The target is polynucleotide kinase from an unclassified Emalynvirus.

Target sequence: MSIIIEGPDGGGKTTLLAQLKGAIPELREMSRFCTSTGGPHDNLFEEVTARLHQLAIPYAIFDRHPLWSEYVYQQALGREMIDAFYDGSASVAHSLLEEHAMVIVCLPGIEVVRERLSAEEQLAGVEYAIDDIYERYLTRAAQFTGTVFVYEGSPDQFEALCAFVRAHITIRTKANEEAISE

Starting minibinder sequence: MRKIKFKGNKPGVSANKEEAKYVRMILEKAKGSEGRPEYEIYFDEKSGKYIAETEDQDTGIFISLLLEVAFDLQ

Computed backbone of the complex, before any changes:
């Protein structure tokens, strides 16, 4: 079971990733996916397909994952949807993520996100769409039927998050060990 | 999850012909830190099934999960 950190810019993902690495030394940070150039081709989905097996690696951690985040950003930014995400093989990829990864969604209050963005001089397109991005992240987290934790950024919640991560990986590791038999 | 059986030290997962074709399609595209995961898919006359065999337990677990999601859970 891998870990996917999601959330808007200004949501505190970079800080959380650094804190998790300090608290959970087993974490293995995976390479970022290639950024979409807005092109009509399948480079991003080709990379997703080539790296599907990484979703099953215990303590693998992703800084966003296209199977989860592209639904937020493509809709919020009015981008053309990548057709390959909607065919039958995409259905299997989405099911693998849902069954075998956990998603940590960094959602402090929207006021905190806005304040951090104005302080950090973000890309212009993000500033105008941040309320829509935040709402789409919130909606997707609420509708996601897989393993999800909404992280608001308190110290007590951080300890609960570390326990959540370790508990879910332990459960998955035991289930995997039961498949290895004879 | 589908059972993972060892033939010697290599993990293997049983598959039918359609499932074996699907696993091959996915693994041919896969990239690890040292290139594509090593695997072999062959027909086992004794069982009447295809075996997806790997050198790596994590890849074996992935194949088991992939087949469960794609064919067992629908």
């Amino acid at each position: 079971m891998s870990i996917i950190i999601e959330g808007p810019d200004g949501g505190g993902k970079t800080t959380l990733l650094a804190q998790l690495k300090g608290a959970i030394p087993e974490l293995r940070e995976m390479s970022r996916f290639c950024t979409s150039t807005g092109g009509p081709h399948d480079n991003l989905f080709e990379e997703v397909t080539a790296r599907l097996h990484q979703l099953a690696i215990p303590y693998a951690i992703f800084d966003r994952h296209p199977l989860w985040s592209e639904y937020v950003y493509q809709q919020a930014l009015g981008r053309e949807m990548i057709d390959a995400f909607y065919d039958g093989s995409a259905s299997v990829a989405h099911s693998l993520l849902e069954e075998h990864a956990m998603v940590i969604v960094c959602l402090p209050g929207i006021e905190v996100v806005r304040e951090r963005l104005s302080a950090e001089e973000q890309l212009a397109g993000v500033e105008y769409a941040i309320d829509d991005i935040y709402e789409r992240y919130l909606t997707r987290a609420a509708q996601f039927t897989g393993t999800v934790f909404v992280y608001e950024g308190s110290p007590d919640q951080f300890e609960a998050l570390c326990a959540f991560v370790r508990a879910h990986i332990t459960i998955r590791t035991k289930a995997n060990e039961e498949a290895i038999s004879e | 999850m589908r059972k993972i059986k060892f033939k010697g030290n290599k993990p293997g997962v049983s598959a039918n012909k359609e499932e074996a074709k699907y696993v091959r399609m996915i693994l041919e595209k896969a990239k690890g830190s040292e290139g594509r995961p090593e695997y072999e898919i062959y027909f086992d006359e004794k069982s009447g099934k295809y075996i997806a065999e790997t050198e790596d337990q994590d890849t074996g677990i992935f194949i088991s999960l992939l087949l469960e999601v794609a064919f067992d859970l629908q």

All structures and outcomes here are a model's predictions, plausible but untested by experiment.

What does F62K do to the starting design, whose Phe62, in helix 2, rests against target Leu52 and His53?

Result: The design is far less likely to bind, by the model, and cannot be placed reliably on the target. A charged lysine is probably a poor replacement for a ring beside a nonpolar leucine.

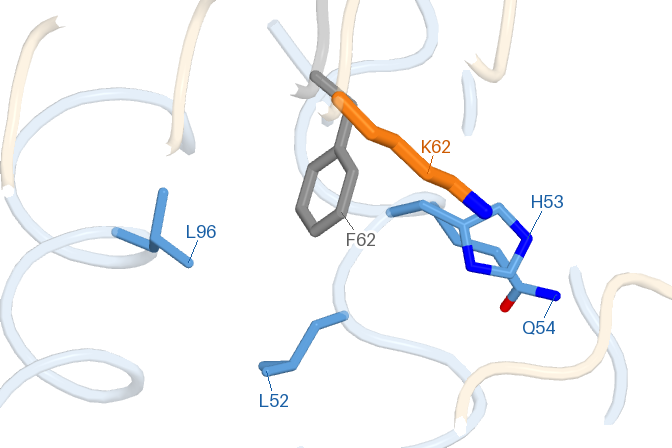
F62K overlaid on the earlier pose, with the old side chain gray, the new one orange, and target Leu52, His53, Gln54 and Leu96 blue. Dashes in these pictures mark polar contacts in a single prediction; a bond that most other predictions lack is treated as absent in the text.

Binder Ala30, in helix 1, only grazes target Ala50 and His53. How does A30M fare?

Result: It scores below the incumbent, the best design so far. Methionine meets target His53 and the binder shifts, gaining contacts with target Phe45, Ser91 and Val92 but losing some at its own N-terminus. The larger side chain may not fit the original pose.

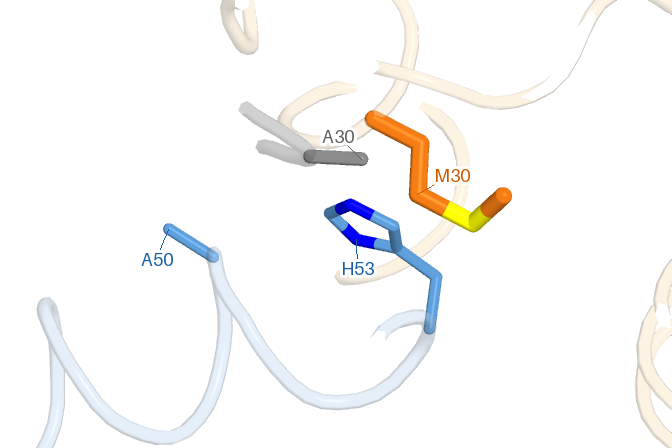
A30M beside target Ala50 and His53.

What about K31L, at a binder loop lysine with no steady target partner?

Result: The predicted effect is strongly negative, and no dependable pose emerges. The contacts do not explain why.

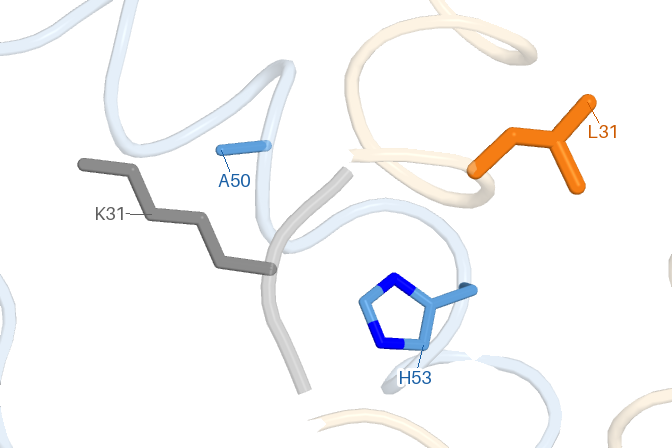
K31L overlaid on the earlier pose, near target Ala50 and His53.

Binder Tyr22, in helix 1, brushes target Val92. What happens when Y22F removes its hydroxyl?

Result: The design scores about level with the incumbent, which stays. Phenylalanine packs against target Val92, and the hydroxyl seems to matter little.

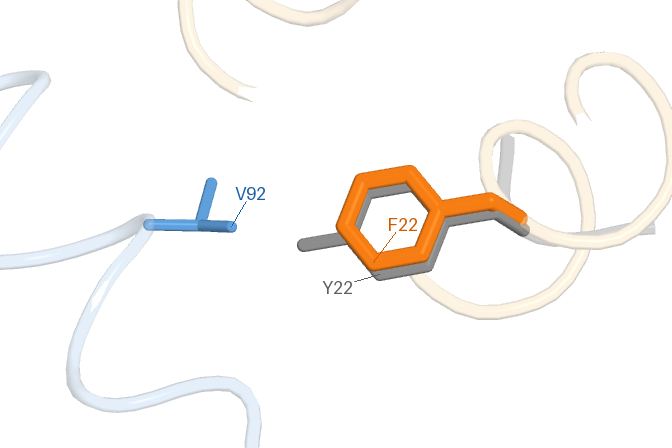
Y22F beside target Val92.

Binder Lys5, in strand 1, just reaches target Ser181, while binder Phe62 lies on target Leu52 and His53. What does K5L+F62Y do?

Result: The pair is computed to be highly unfavorable, leaving the binder's placement uncertain. This design alone cannot separate the two substitutions.

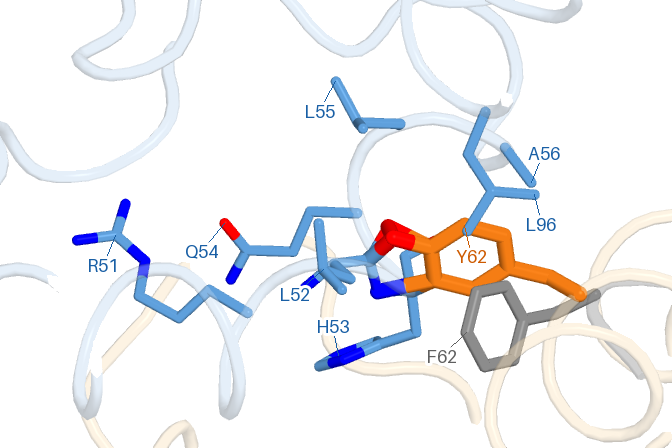
F62Y among target residues including Leu52, His53 and Ala56.

Binder Ile26 (helix 1) lightly touches target Thr49, and binder Leu66 (helix 2) skims target Val92 and Leu96. What follows from shrinking both with I26V+L66G?

Result: The design scores far below the incumbent and has no reliable pose. Lost nonpolar bulk, or glycine's flexibility within a helix, may weaken the fold, though neither substitution is isolated.

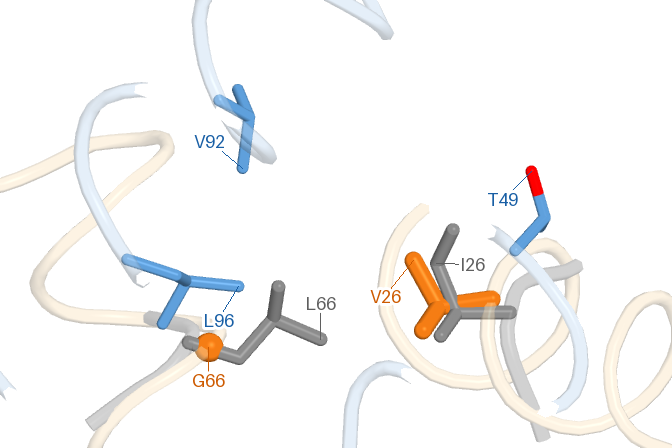
I26V+L66G overlaid on the earlier pose, near target Thr49, Val92 and Leu96.

Binder Ser33 sits in a loop without lasting target contact. How does S33Q compare?

Result: This design is far more likely to bind, by the model, and becomes the incumbent. Gln33 packs against target Ala50 and Arg51, and binder Lys29 also gains contact with that alanine. Glutamine probably spans a gap that serine cannot.

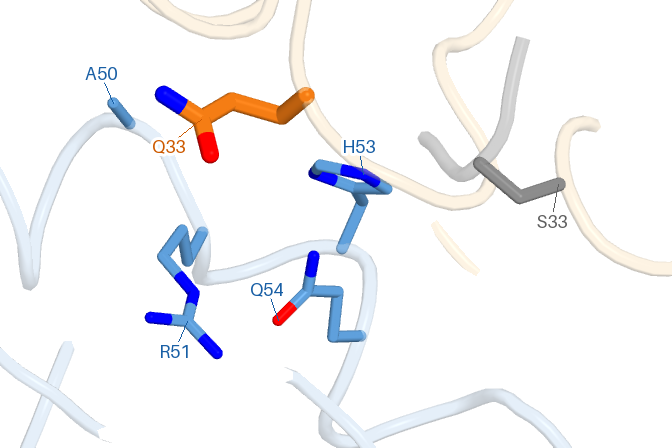
S33Q near target Ala50 and Arg51, with the old binder overlaid on the new pose.

In the incumbent, binder loop residue Glu34 touches target Met30 and hydrogen-bonds to target Ser31, while its backbone bonds to target His53 and Gln54. Binder Lys5 grazes target Ser181. What does K5M+E34S do?

Result: The predicted effect is strongly negative. Neither new residue holds a contact, the pose shifts, and binder Gly35 loses its hydrogen bond to target His53. Losing the glutamate's network is the likelier cause, although the substitutions are tested together.

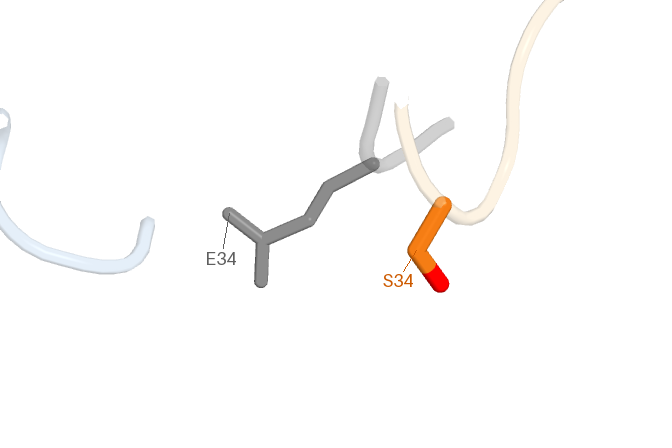
E34S, with the old binder overlaid on the new pose.

Binder Gly35, in the same loop, bonds to target His53 through its backbone. What if G35L gives it a side chain?

Result: The design falls far below the incumbent, even though leucine keeps that bond and adds packing on target Met30 and Ile57. The loop may need a backbone shape that glycine adopts most easily.

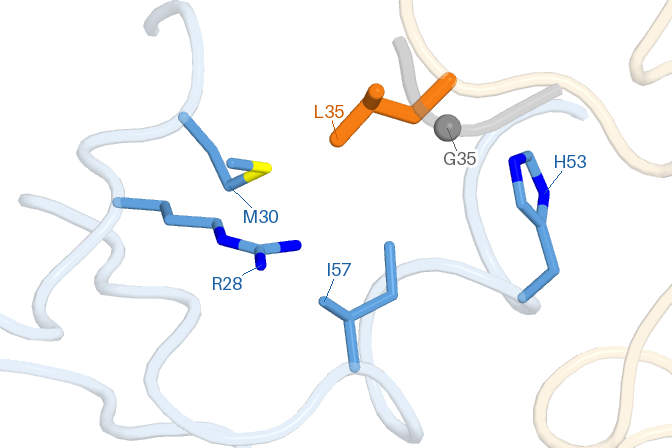
G35L with target Arg28, Met30, His53 and Ile57.

At the binder's N-terminus, Met1 lies against target Asn176 and Ala179. How does M1Y fare?

Result: It is computed to be unfavorable. Tyrosine only skims target Arg172, Ala175 and Ala179, perhaps because a rigid ring settles here less readily than flexible methionine.

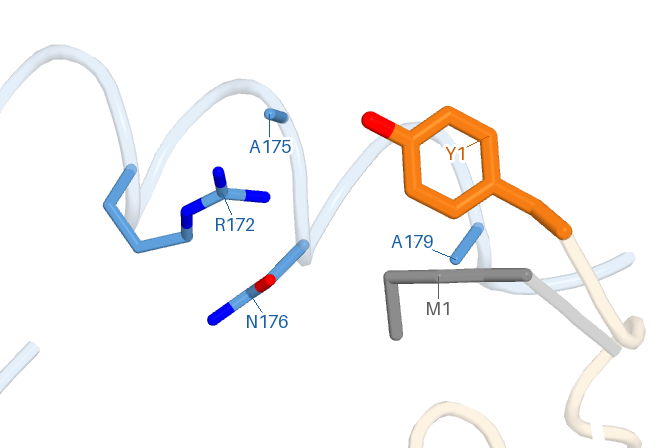
M1Y with target Arg172, Ala175, Asn176 and Ala179.

Binder Phe62 now contacts target Leu52, His53 and Ala56. What does F62Y do on its own?

Result: By the model, binding is far less likely. Tyrosine keeps the same partners, while binder Asp58 gains target Pro58 and binder Lys29 loses target Ala50. These changes hardly explain the drop, but burying a polar hydroxyl may be costly.

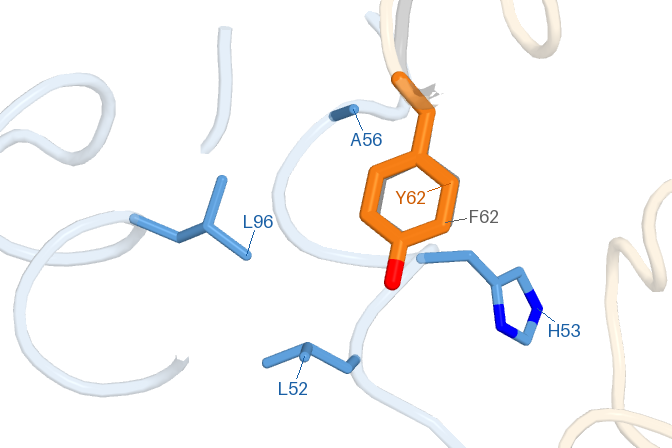
F62Y with target Leu52, His53, Ala56 and Leu96.

Binder Gln33 rests on target Ala50 and Arg51, and binder Ala70, in helix 2, scarcely reaches target Val92. What comes of Q33L+A70K?

Result: The pair scores below the incumbent. Leu33 keeps target Ala50 but loses Arg51, while Lys70 packs on target Val92. Polar glutamine may suit the arginine's surroundings better, though the lysine could also be responsible.

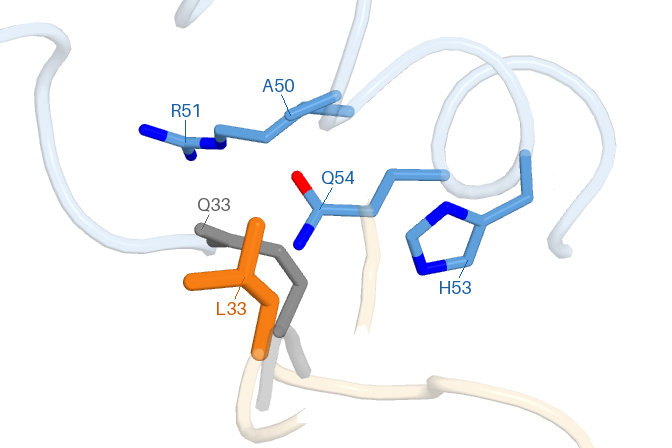
Q33L with target Ala50, Arg51, His53 and Gln54.

What if G35F puts a ring on binder Gly35, whose backbone bonds to target His53?

Result: The substitution is computed to be very unfavorable. Phenylalanine touches target His53, but binder positions 34 and 35 both lose their backbone bonds to it. Together with G35L, this suggests that the loop tolerates bulk poorly here.

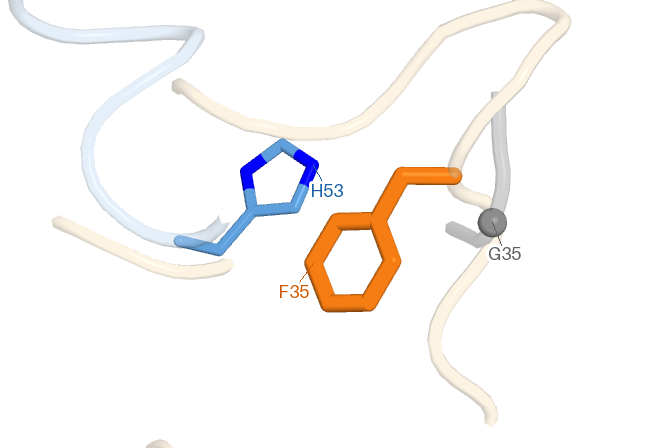
G35F beside target His53, with the old binder overlaid on the new pose.

Binder Phe6, in strand 1, leans on target Ile180. How does F6K compare?

Result: The predicted effect is positive, and F6K joins S33Q in the incumbent. Lys6 still contacts target Ile180 and adds a backbone-to-backbone hydrogen bond with target Ser181. Its slimmer side chain may preserve packing while letting the two backbones approach.

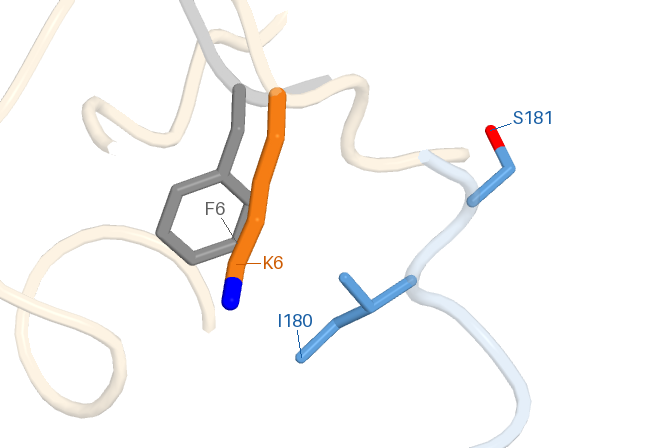
F6K with target Ile180 and Ser181.

Binder Ile61, in helix 2, sits against target Asn176. What does I61K do?

Result: The design is less likely to bind, by the model. Lysine keeps that contact but lies near target Arg172, so repulsion between like charges is a plausible cause. Binder Gln57 and Asp58 gain contacts, while binder Ile4 and Gly35 lose backbone hydrogen bonds.

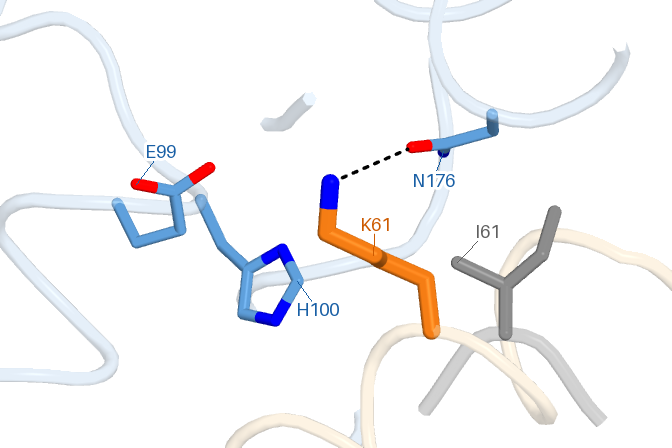
I61K with target Glu99, His100 and Asn176.

What happens when F62L replaces the binder ring lying on target Leu52, His53 and Ala56 with a smaller nonpolar group?

Result: The design scores far below the incumbent. Of those partners, leucine retains only His53. Since lysine and tyrosine also fare poorly, this patch appears to need both phenylalanine's size and its nonpolar character.

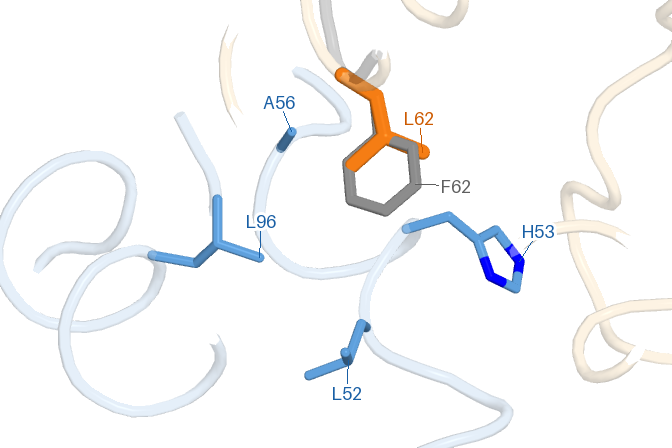
F62L with target Leu52, His53, Ala56 and Leu96.

Binder Pro11, in strand 2, has no stable target contact, and binder loop residue Arg36 brushes target His53. How does P11Y+R36E fare?

Result: The pair is computed to be favorable and is carried forward. Tyr11 packs against target Ile180, Glu36 still only grazes target His53, and binder Ile26 gains contact with target Leu52. The added nonpolar packing may help, but so may the charge reversal, and neither is tested alone.

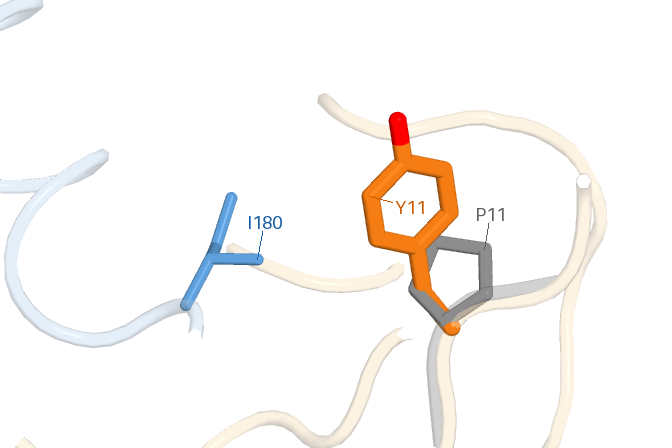
P11Y beside target Ile180.

The best design overall is S33Q+F6K+P11Y+R36E, which scores far above the start and has a confidently predicted interface.

Final sequence: MRKIKKKGNKYGVSANKEEAKYVRMILEKAKGQEGEPEYEIYFDEKSGKYIAETEDQDTGIFISLLLEVAFDLQ

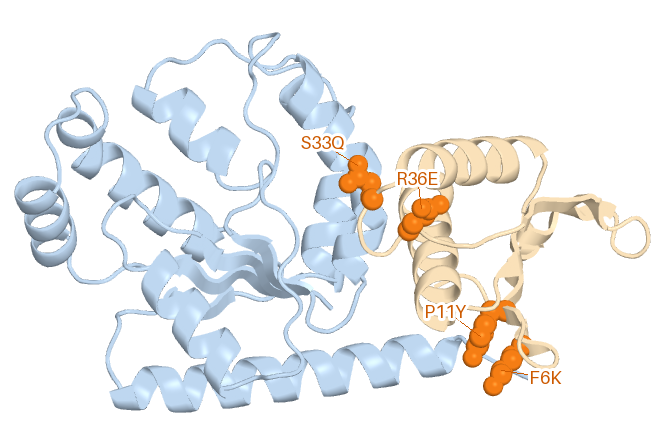
The whole final complex, with the target pale blue, the binder pale orange and the substituted side chains as orange spheres.

For this target, the predictions favor a binder that holds the region from target Ala50 to Ala56. Binder position 62 calls for phenylalanine against target Leu52, His53 and Ala56. The binder loop does best with Gln33 reaching target Ala50 and Arg51, a flexible Gly35 bonding to target His53, and probably Glu34 for hydrogen bonds to target Ser31.

Along the target's C-terminal tail, the predictions favor backbone pairing through binder Ile4 and Lys6, a flexible Met1, and Tyr11 on target Ile180, the last tested only alongside binder Glu36. They argue against polar or smaller residues at binder position 62, bulk at 30 or 35, leucine at 31, and positive charge at 61. Extra contacts alone do not guarantee a better predicted design.